# Designing a minibinder against a DUF2294 family protein

The target is a DUF2294 family protein from Caldilineaceae.

Target sequence: MALQVPDSNSDDYRLRIEEYVAAQIANARKQEILTVYTDLLNGIWQRMVPTLGRMTVVAMVERAQRVTVRTHSILRHVVVTREGIDLTPVRDHMPMTSRDELHDALKDLIVNIVDVLVKLTGDVLVRQVVDDLETEGMPK

Starting binder: GESRFERLLEELRRLRRRAARRGNERAVSIAEILLDLLEDNFPFEDEEDLAEFLRFIMRVIRRFV

Predicted structure:
Amino acid sequence: MALQVPDSNSDDYRLRIEEYVAAQIANARKQEILTVYTDLLNGIWQRMVPTLGRMTVVAMVERAQRVTVRTHSILRHVVVTREGIDLTPVRDHMPMTSRDELHDALKDLIVNIVDVLVKLTGDVLVRQVVDDLETEGMPK
Amino acid sequence: GESRFERLLEELRRLRRRAARRGNERAVSIAEILLDLLEDNFPFEDEEDLAEFLRFIMRVIRRFV
């Protein structure tokens, strides 16, 4: 009769995202971090817009950005438009930010986007977003 | 338009108050997120995008509150 069941392990999309992202950037240099995260964020964007609509996705991403900026001020430079999420302005501020700080900030942004999505739409779209993220490069 | 937008804000504020009185923390959290999405994304640039956004907000309200 085992007494201990960890409560934190059931359906935790945060852990899946963190593990996947860590693998994607394991050998990336600081300059490559923005490219990796631009691709990841665009992938999430492309999965969300057809289901939720462009304005809804902009609003959700801007909310996630505001939450994340509270602890990672460099993300105030991220630009969210109806065309997508633009990390280009972040490049001008990279010399003031370590690789690990940049990674942590952008990882937290993704986690916060997914958190808003789970809260407002439930698990169905989130499972699709996370599954598609992990299968990037797998045709069909 | 804007009058539908303002009515939705007031409906969400009433919802938040009611949820708080009932101790329904999930409904309070959802209402606060929806209010934040609406207040921080005004003014709107495209009427079709606005209508789509408001329909999404109404779907969330009906499902969770």
């Amino acid at each position: 009769m085992a007494l201990q069941v960890p409560d934190s392990n059931s359906d935790d999309y945060r852990l899946r995202i963190e593990e996947y992202v860590a693998a994607q950037i394991a050998n990336a240099r600081k300059q490559e971090i923005l490219t990796v995260y631009t691709d990841l964020l665009n992938g999430i964007w492309q999965r969300m817009v057809p289901t939720l609509g462009r304005m809804t996705v902009v609003a959700m991403v801007e909310r996630a950005q505001r939450v994340t900026v509270r602890t990672h001020s460099i993300l105030r430079h991220v630009v969210v438009t109806r065309e997508g999420i633009d990390l280009t302005p972040v490049r001008d501020h990279m010399p003031m930010t370590s690789r690990d700080e940049l990674h942590d900030a952008l990882k937290d942004l993704i986690v916060n986007i997914v958190d808003v999505l789970v809260k407002l739409t439930g698990d169905v779209l989130v499972r699709q977003v996370v599954d598609d993220l992990e299968t990037e490069g797998m045709p069909k | 338009g804007e009058s539908r937008f303002e009515r939705l804000l007031e409906e969400l504020r009433r919802l938040r108050r009611r949820a708080a009185r009932r101790g329904n923390e999930r409904a309070v959290s959802i209402a606060e997120i929806l209010l934040d999405l609406l207040e921080d994304n005004f003014p709107f640039e495209d009427e079709e995008d606005l209508a789509e956004f408001l329909r999404f907000i109404m779907r969330v309200i009906r499902r969770f509150v």

All structures here are computer models, and every effect on binding is predicted from them, not measured.

## Helices 2 and 3

Step 1 is D36Y/D49W/E52A. The binder's Asp36 forms salt bridges with target Arg63 and Arg66, Asp49 pairs with target Arg54 and Arg82, and Glu52 rests on target Gly53. Would these substitutions change predicted binding relative to the baseline, the best design so far?

Result: Yes, it is far weaker, with no reliable pose. Removing acids that face arginines probably hurts, though no single substitution can be blamed.

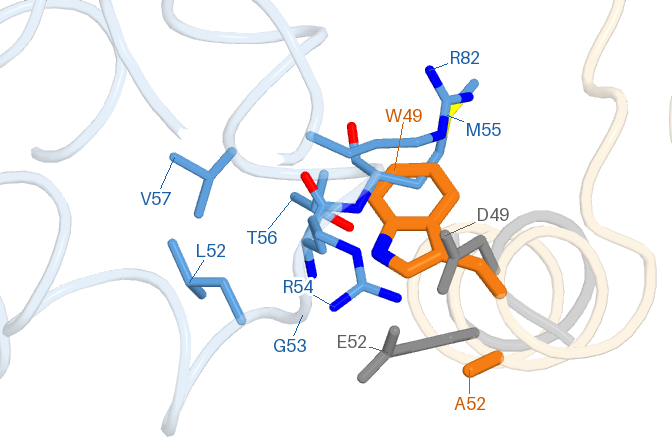
D49W/E52A on the earlier pose near target Gly53, Arg54 and Arg82, with old side chains gray, new ones orange and target residues blue. Throughout, dashed lines are the polar contacts of just the one model drawn; only those that persist from model to model count as bonds in the text.

Step 2 is I30G/V60Q. The binder's Ile30 grazes target Lys119 and Leu120, and Val60 packs against that leucine. Is this variant a stronger predicted binder?

Result: No, it is weaker, and its placement is uncertain. Both substitutions remove hydrophobic surface near Leu120, and glycine may also loosen helix 2.

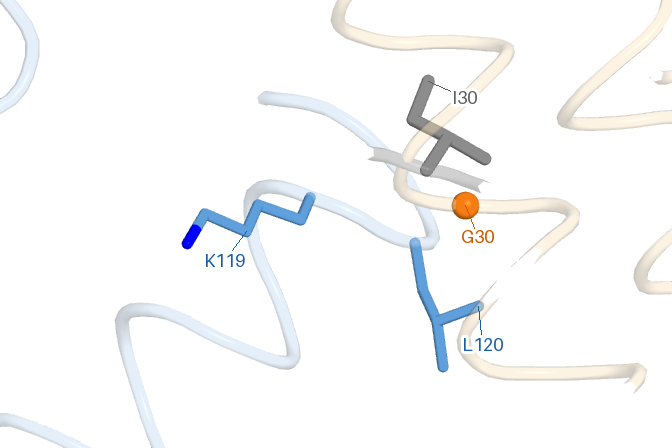
I30G beside target Lys119 and Leu120.

Step 3 is E52L/F56V. The binder's Glu52 touches target Gly53, while Phe56 lies against target Leu52, Thr56, Leu120 and Thr121. Does the binder now attach better in the prediction?

Result: No, far less well, and no dependable pose emerges. Valine is probably too small to replace the ring, though Leu52 in the binder may also contribute.

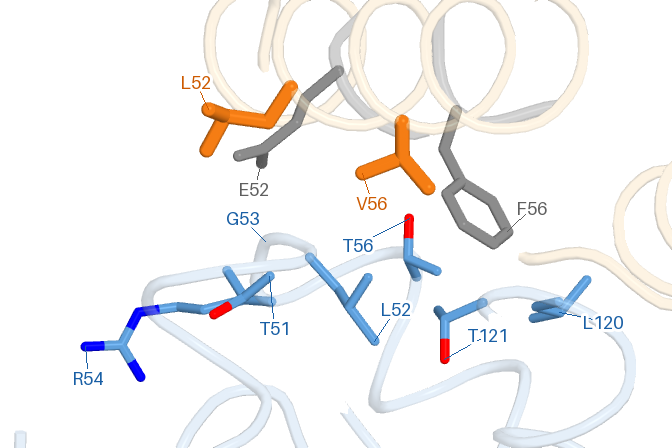
E52L/F56V near target Leu52, Gly53, Thr56 and Leu120.

Step 4 is D49E/L50W, in helix 3. The binder's Asp49 pairs with target Arg54 and Arg82 and touches Met55; Leu50 makes no lasting contact. True or false: predicted binding weakens.

Result: False, it strengthens, and this becomes the baseline. Glu49 keeps the Arg82 salt bridge, Trp50 has no steady partner, and the binder's Glu45 and Arg63 lose contacts. The contacts do not explain the gain.

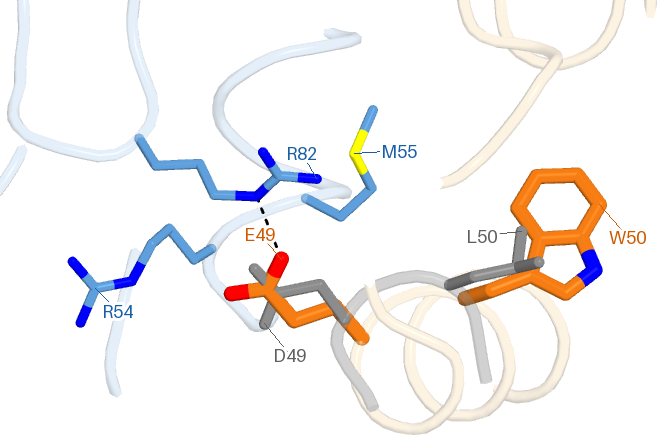
D49E/L50W near target Arg54, Met55 and Arg82.

Step 5 is R18I/L37M/F64H. Of these binder residues only Leu37, in helix 2, has steady contacts, with target Ala59, Met60 and Arg63. Would predicted binding differ from the baseline's?

Result: Yes, it is stronger, and all three carry forward. Met37 touches target Ala59, Met60 and Leu120, His64 brushes Lys119 and Leu120, and Ile18 stays clear of the target. Flexible methionine may fit this hydrophobic patch better, but its share is not isolated.

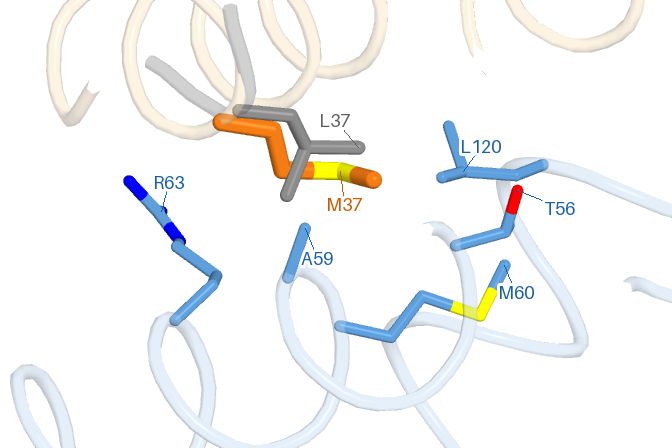
L37M among target Ala59, Met60, Arg63 and Leu120.

## Helix 2 at the target's Lys119

Step 6 is I30A, at the binder residue that only skims target Lys119 and Leu120. Is the variant a stronger predicted binder?

Result: No, it is weaker. Ala30 keeps those faint contacts, but the binder's Trp50 and Phe53 lose target Met55, and Phe56 loses Met60. Isoleucine may support the packing between the binder's helices, which would also fit the glycine variant.

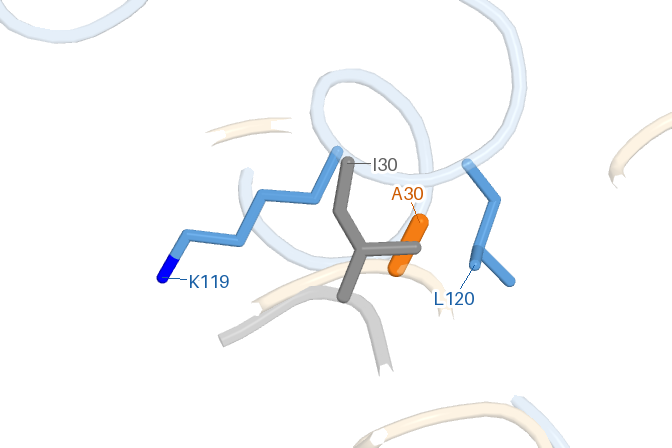
I30A beside target Lys119 and Leu120.

Step 7 is I33V. The binder's Ile33 packs against target Arg63, Lys119 and Leu120. Is the shorter side chain expected to attach better?

Result: No, less well. Val33 loses Arg63, and new hydrogen bonds from binder Ser29 to target Lys119 and binder Asn41 to target Glu62 do not compensate. Isoleucine's extra carbon seems necessary to span the site.

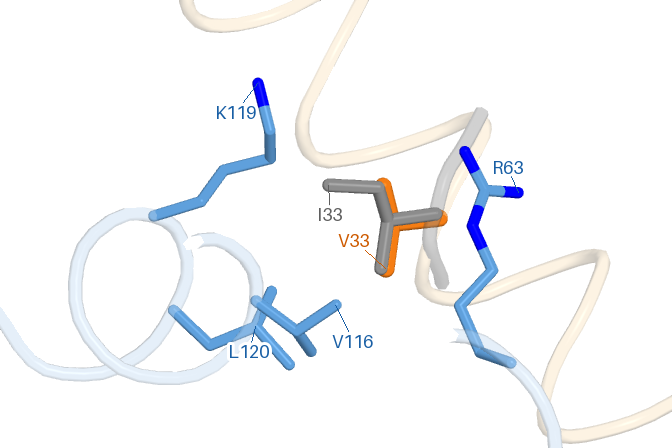
I33V among target Arg63, Val116, Lys119 and Leu120.

Step 8 is S29E. The binder's Ser29 makes only glancing contact with target Lys119. True or false: this makes a weaker predicted binder.

Result: False, it makes a stronger one, now the baseline. Glu29 packs against Lys119 and forms a salt bridge with it, so added reach and complementary charge probably both help.

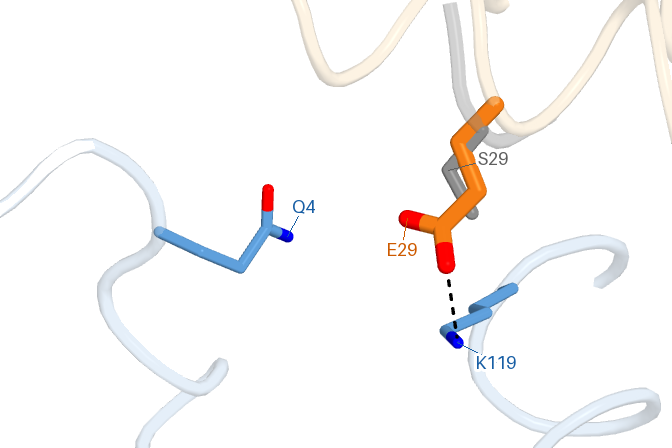
S29E with target Gln4 and Lys119.

## Helix 3 and the loop before it

Step 9 is E49P/F56W. The binder's Glu49 here pairs with target Arg54 and Arg82, and Phe56 covers target Leu52, Thr56, Leu120 and Thr121. Would predicted binding change?

Result: Yes, it is far weaker, with no trustworthy pose. Proline removes the charge and may distort helix 3, while tryptophan may crowd its site; either could be responsible.

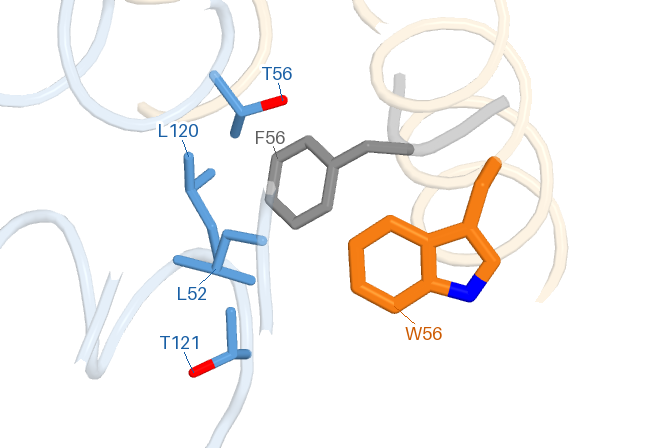
F56W on the earlier pose, near target Leu52, Thr56, Leu120 and Thr121.

Step 10 is L9R/F42R. The binder's Leu9, in helix 1, has no steady contact, and Phe42, in the loop, brushes target Met55. Is this a stronger predicted binder?

Result: Yes, and it becomes the baseline. Arg42 lies on target Met55 and Ala59 and forms a salt bridge with Glu62, despite the like charge of nearby Arg66. The binder's Pro43 gains a backbone hydrogen bond to target Arg82. Arg42 is the likelier cause, since Arg9 makes no contact, but neither is tested alone.

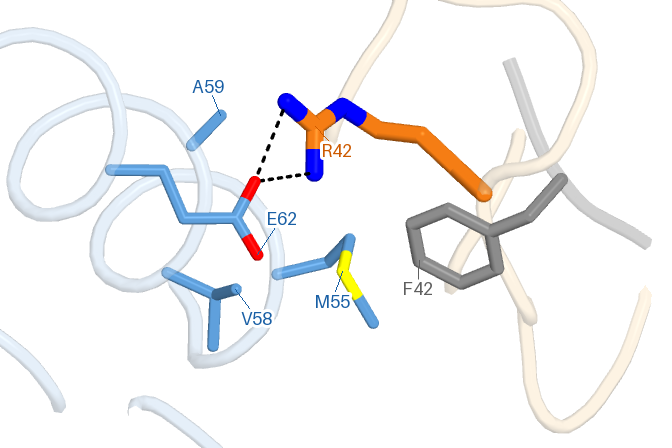
F42R near target Met55, Val58, Ala59 and Glu62.

Step 11 is R42L/F44L. Both binder residues touch target Met55, and Arg42 also reaches Ala59 and Glu62. Does the binder attach better in the model?

Result: No, far less well. The leucines keep the Met55 and Ala59 packing, but the Glu62 salt bridge disappears and binder Phe53 loses Ala59. The missing charge, the missing ring or both may matter.

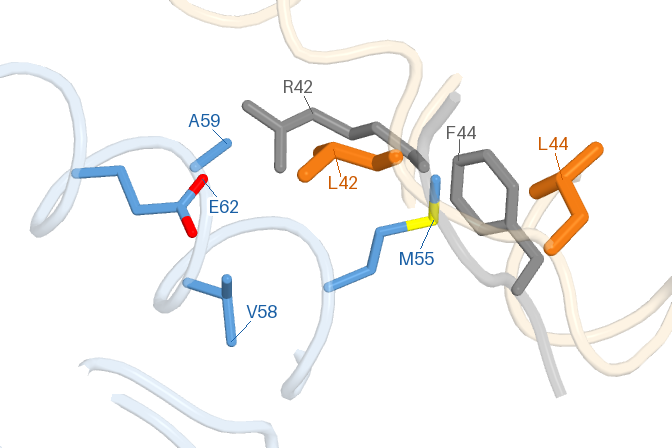
R42L/F44L near target Met55, Ala59 and Glu62.

Step 12 is D40T/F56V. The binder's Asp40 has no steady partner in this baseline, while Phe56 spans target Leu52, Thr56, Leu120 and Thr121. True or false: predicted binding weakens.

Result: True, by a large margin. Thr40 gains a hydrogen bond to target Glu62, but Val56 loses Leu120 and Thr121, and binder Arg42 loses Ala59. The new polar contact apparently cannot offset the lost packing.

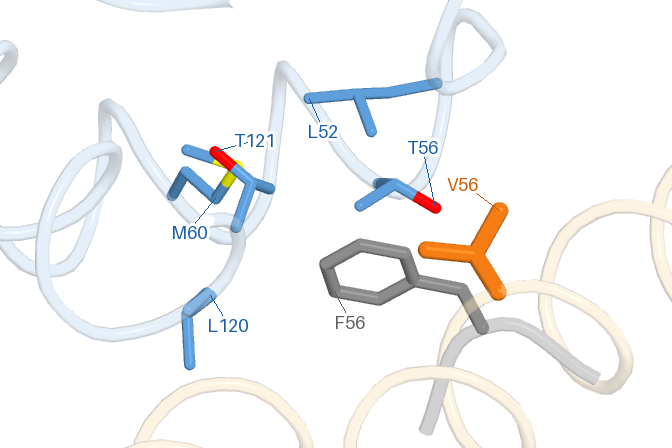
F56V among target Leu52, Thr56, Leu120 and Thr121.

Step 13 is F56V alone, replacing the binder ring that touches those same four target residues. Would predicted binding differ from the baseline's?

Result: Yes, it is weaker. Val56 touches only target Thr56, and binder Phe53 loses Ala59. This isolates a cost of valine, which probably leaves the site underfilled.

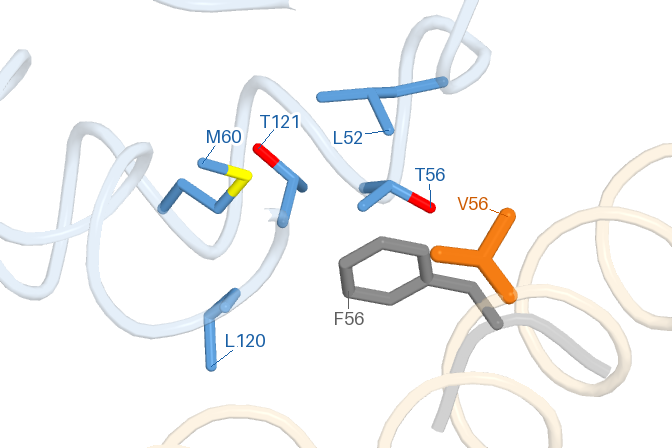
F56V near target Leu52, Thr56, Met60 and Leu120.

Step 14 is E39K. The binder's Glu39, in the loop, pairs with target Arg66 but lies near the like-charged Glu62. Is the variant a stronger predicted binder?

Result: No, it binds about as well, so Glu39 stays. Lys39 pairs with Glu62 and sits near Arg66. Either charge has one attraction and one repulsion, so the trade seems even.

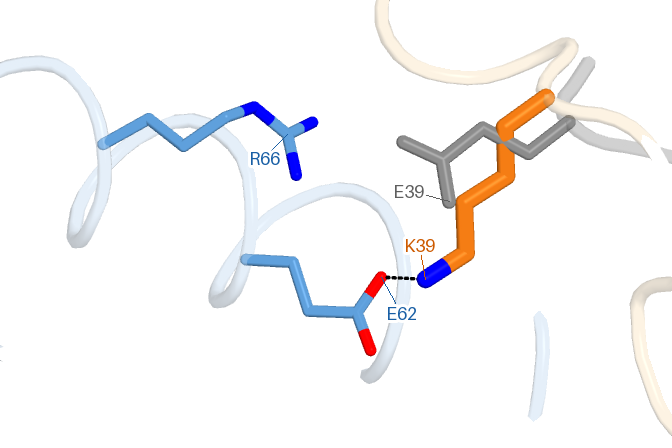
E39K beside target Glu62 and Arg66.

Step 15 is F44R/F56V. The binder's Phe44 rests on target Met55, and Phe56 on target Leu52, Thr56, Leu120 and Thr121. Is attachment expected to improve?

Result: No, it is far poorer, and the pose is unresolved. The drop exceeds that of F56V alone, suggesting that arginine at position 44 adds a cost.

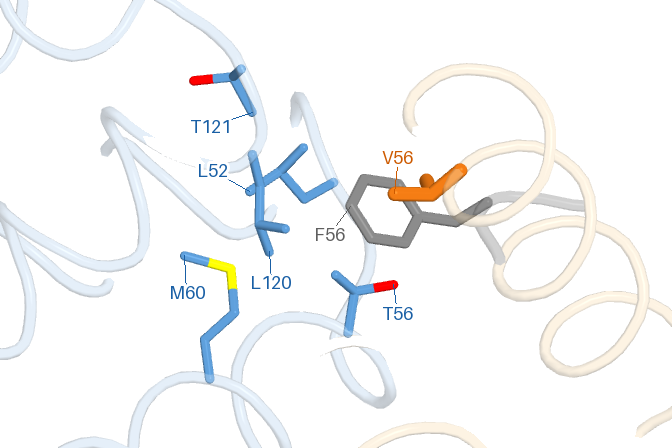
F56V with target Leu52, Thr56, Leu120 and Thr121.

Step 16 is F44R/D46N, both in the binder's loop. Phe44 touches target Met55, and Asp46 has no lasting contact. True or false: the predicted binding is weaker.

Result: True. Neither new residue holds a contact. Binder Trp50 gains target Met55, but Arg42 loses it, and Pro43 loses its hydrogen bond to target Arg82. Phe44 may steady the loop, although it is never changed alone.

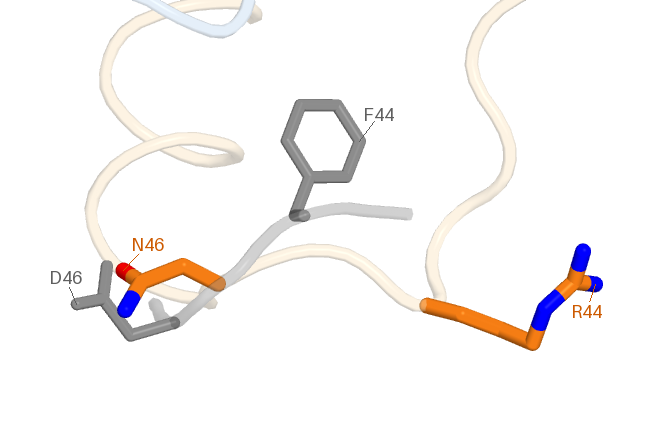
F44R/D46N, with the old binder laid onto the new pose and no target residue near enough to draw.

## What this target wants

The best design comes from step 10 and carries L9R/R18I/S29E/L37M/F42R/D49E/L50W/F64H. It is predicted to bind far better than the start, with a confidently modelled interface.

Final binder: GESRFERLREELRRLRRIAARRGNERAVEIAEILLDMLEDNRPFEDEEEWAEFLRFIMRVIRRHV

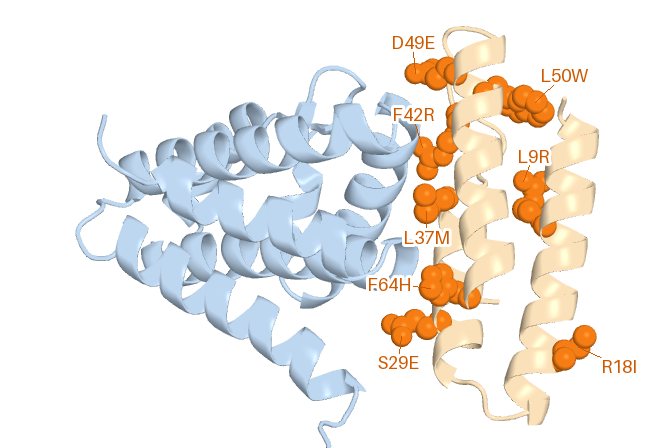
The final complex, with the target pale blue, the binder pale orange and side chains that differ from the start as orange spheres.

The predictions favor a well-filled hydrophobic center. The binder's Phe56 covers target Leu52, Thr56, Leu120 and Thr121; Ile33, Leu34, Met37 and Val60 gather around target Leu120; and Phe44 and Phe53 rest on target Met55. The clearest evidence is for keeping Phe56, Ile33 and the supporting Ile30, since shrinking any one weakens predicted binding.

Around that center, they favor complementary charges: binder Glu29 for target Lys119, Arg42 for Glu62, Asp36 for Arg63 and Arg66, and Glu45 and Glu49 for Arg82. Only Glu29's benefit is isolated, and position 39 accepts either glutamate or lysine. Combinations that strip the acids at 36 and 49, put proline at 49 with tryptophan at 56, or replace Phe44 all fare worse in the predictions and are best avoided.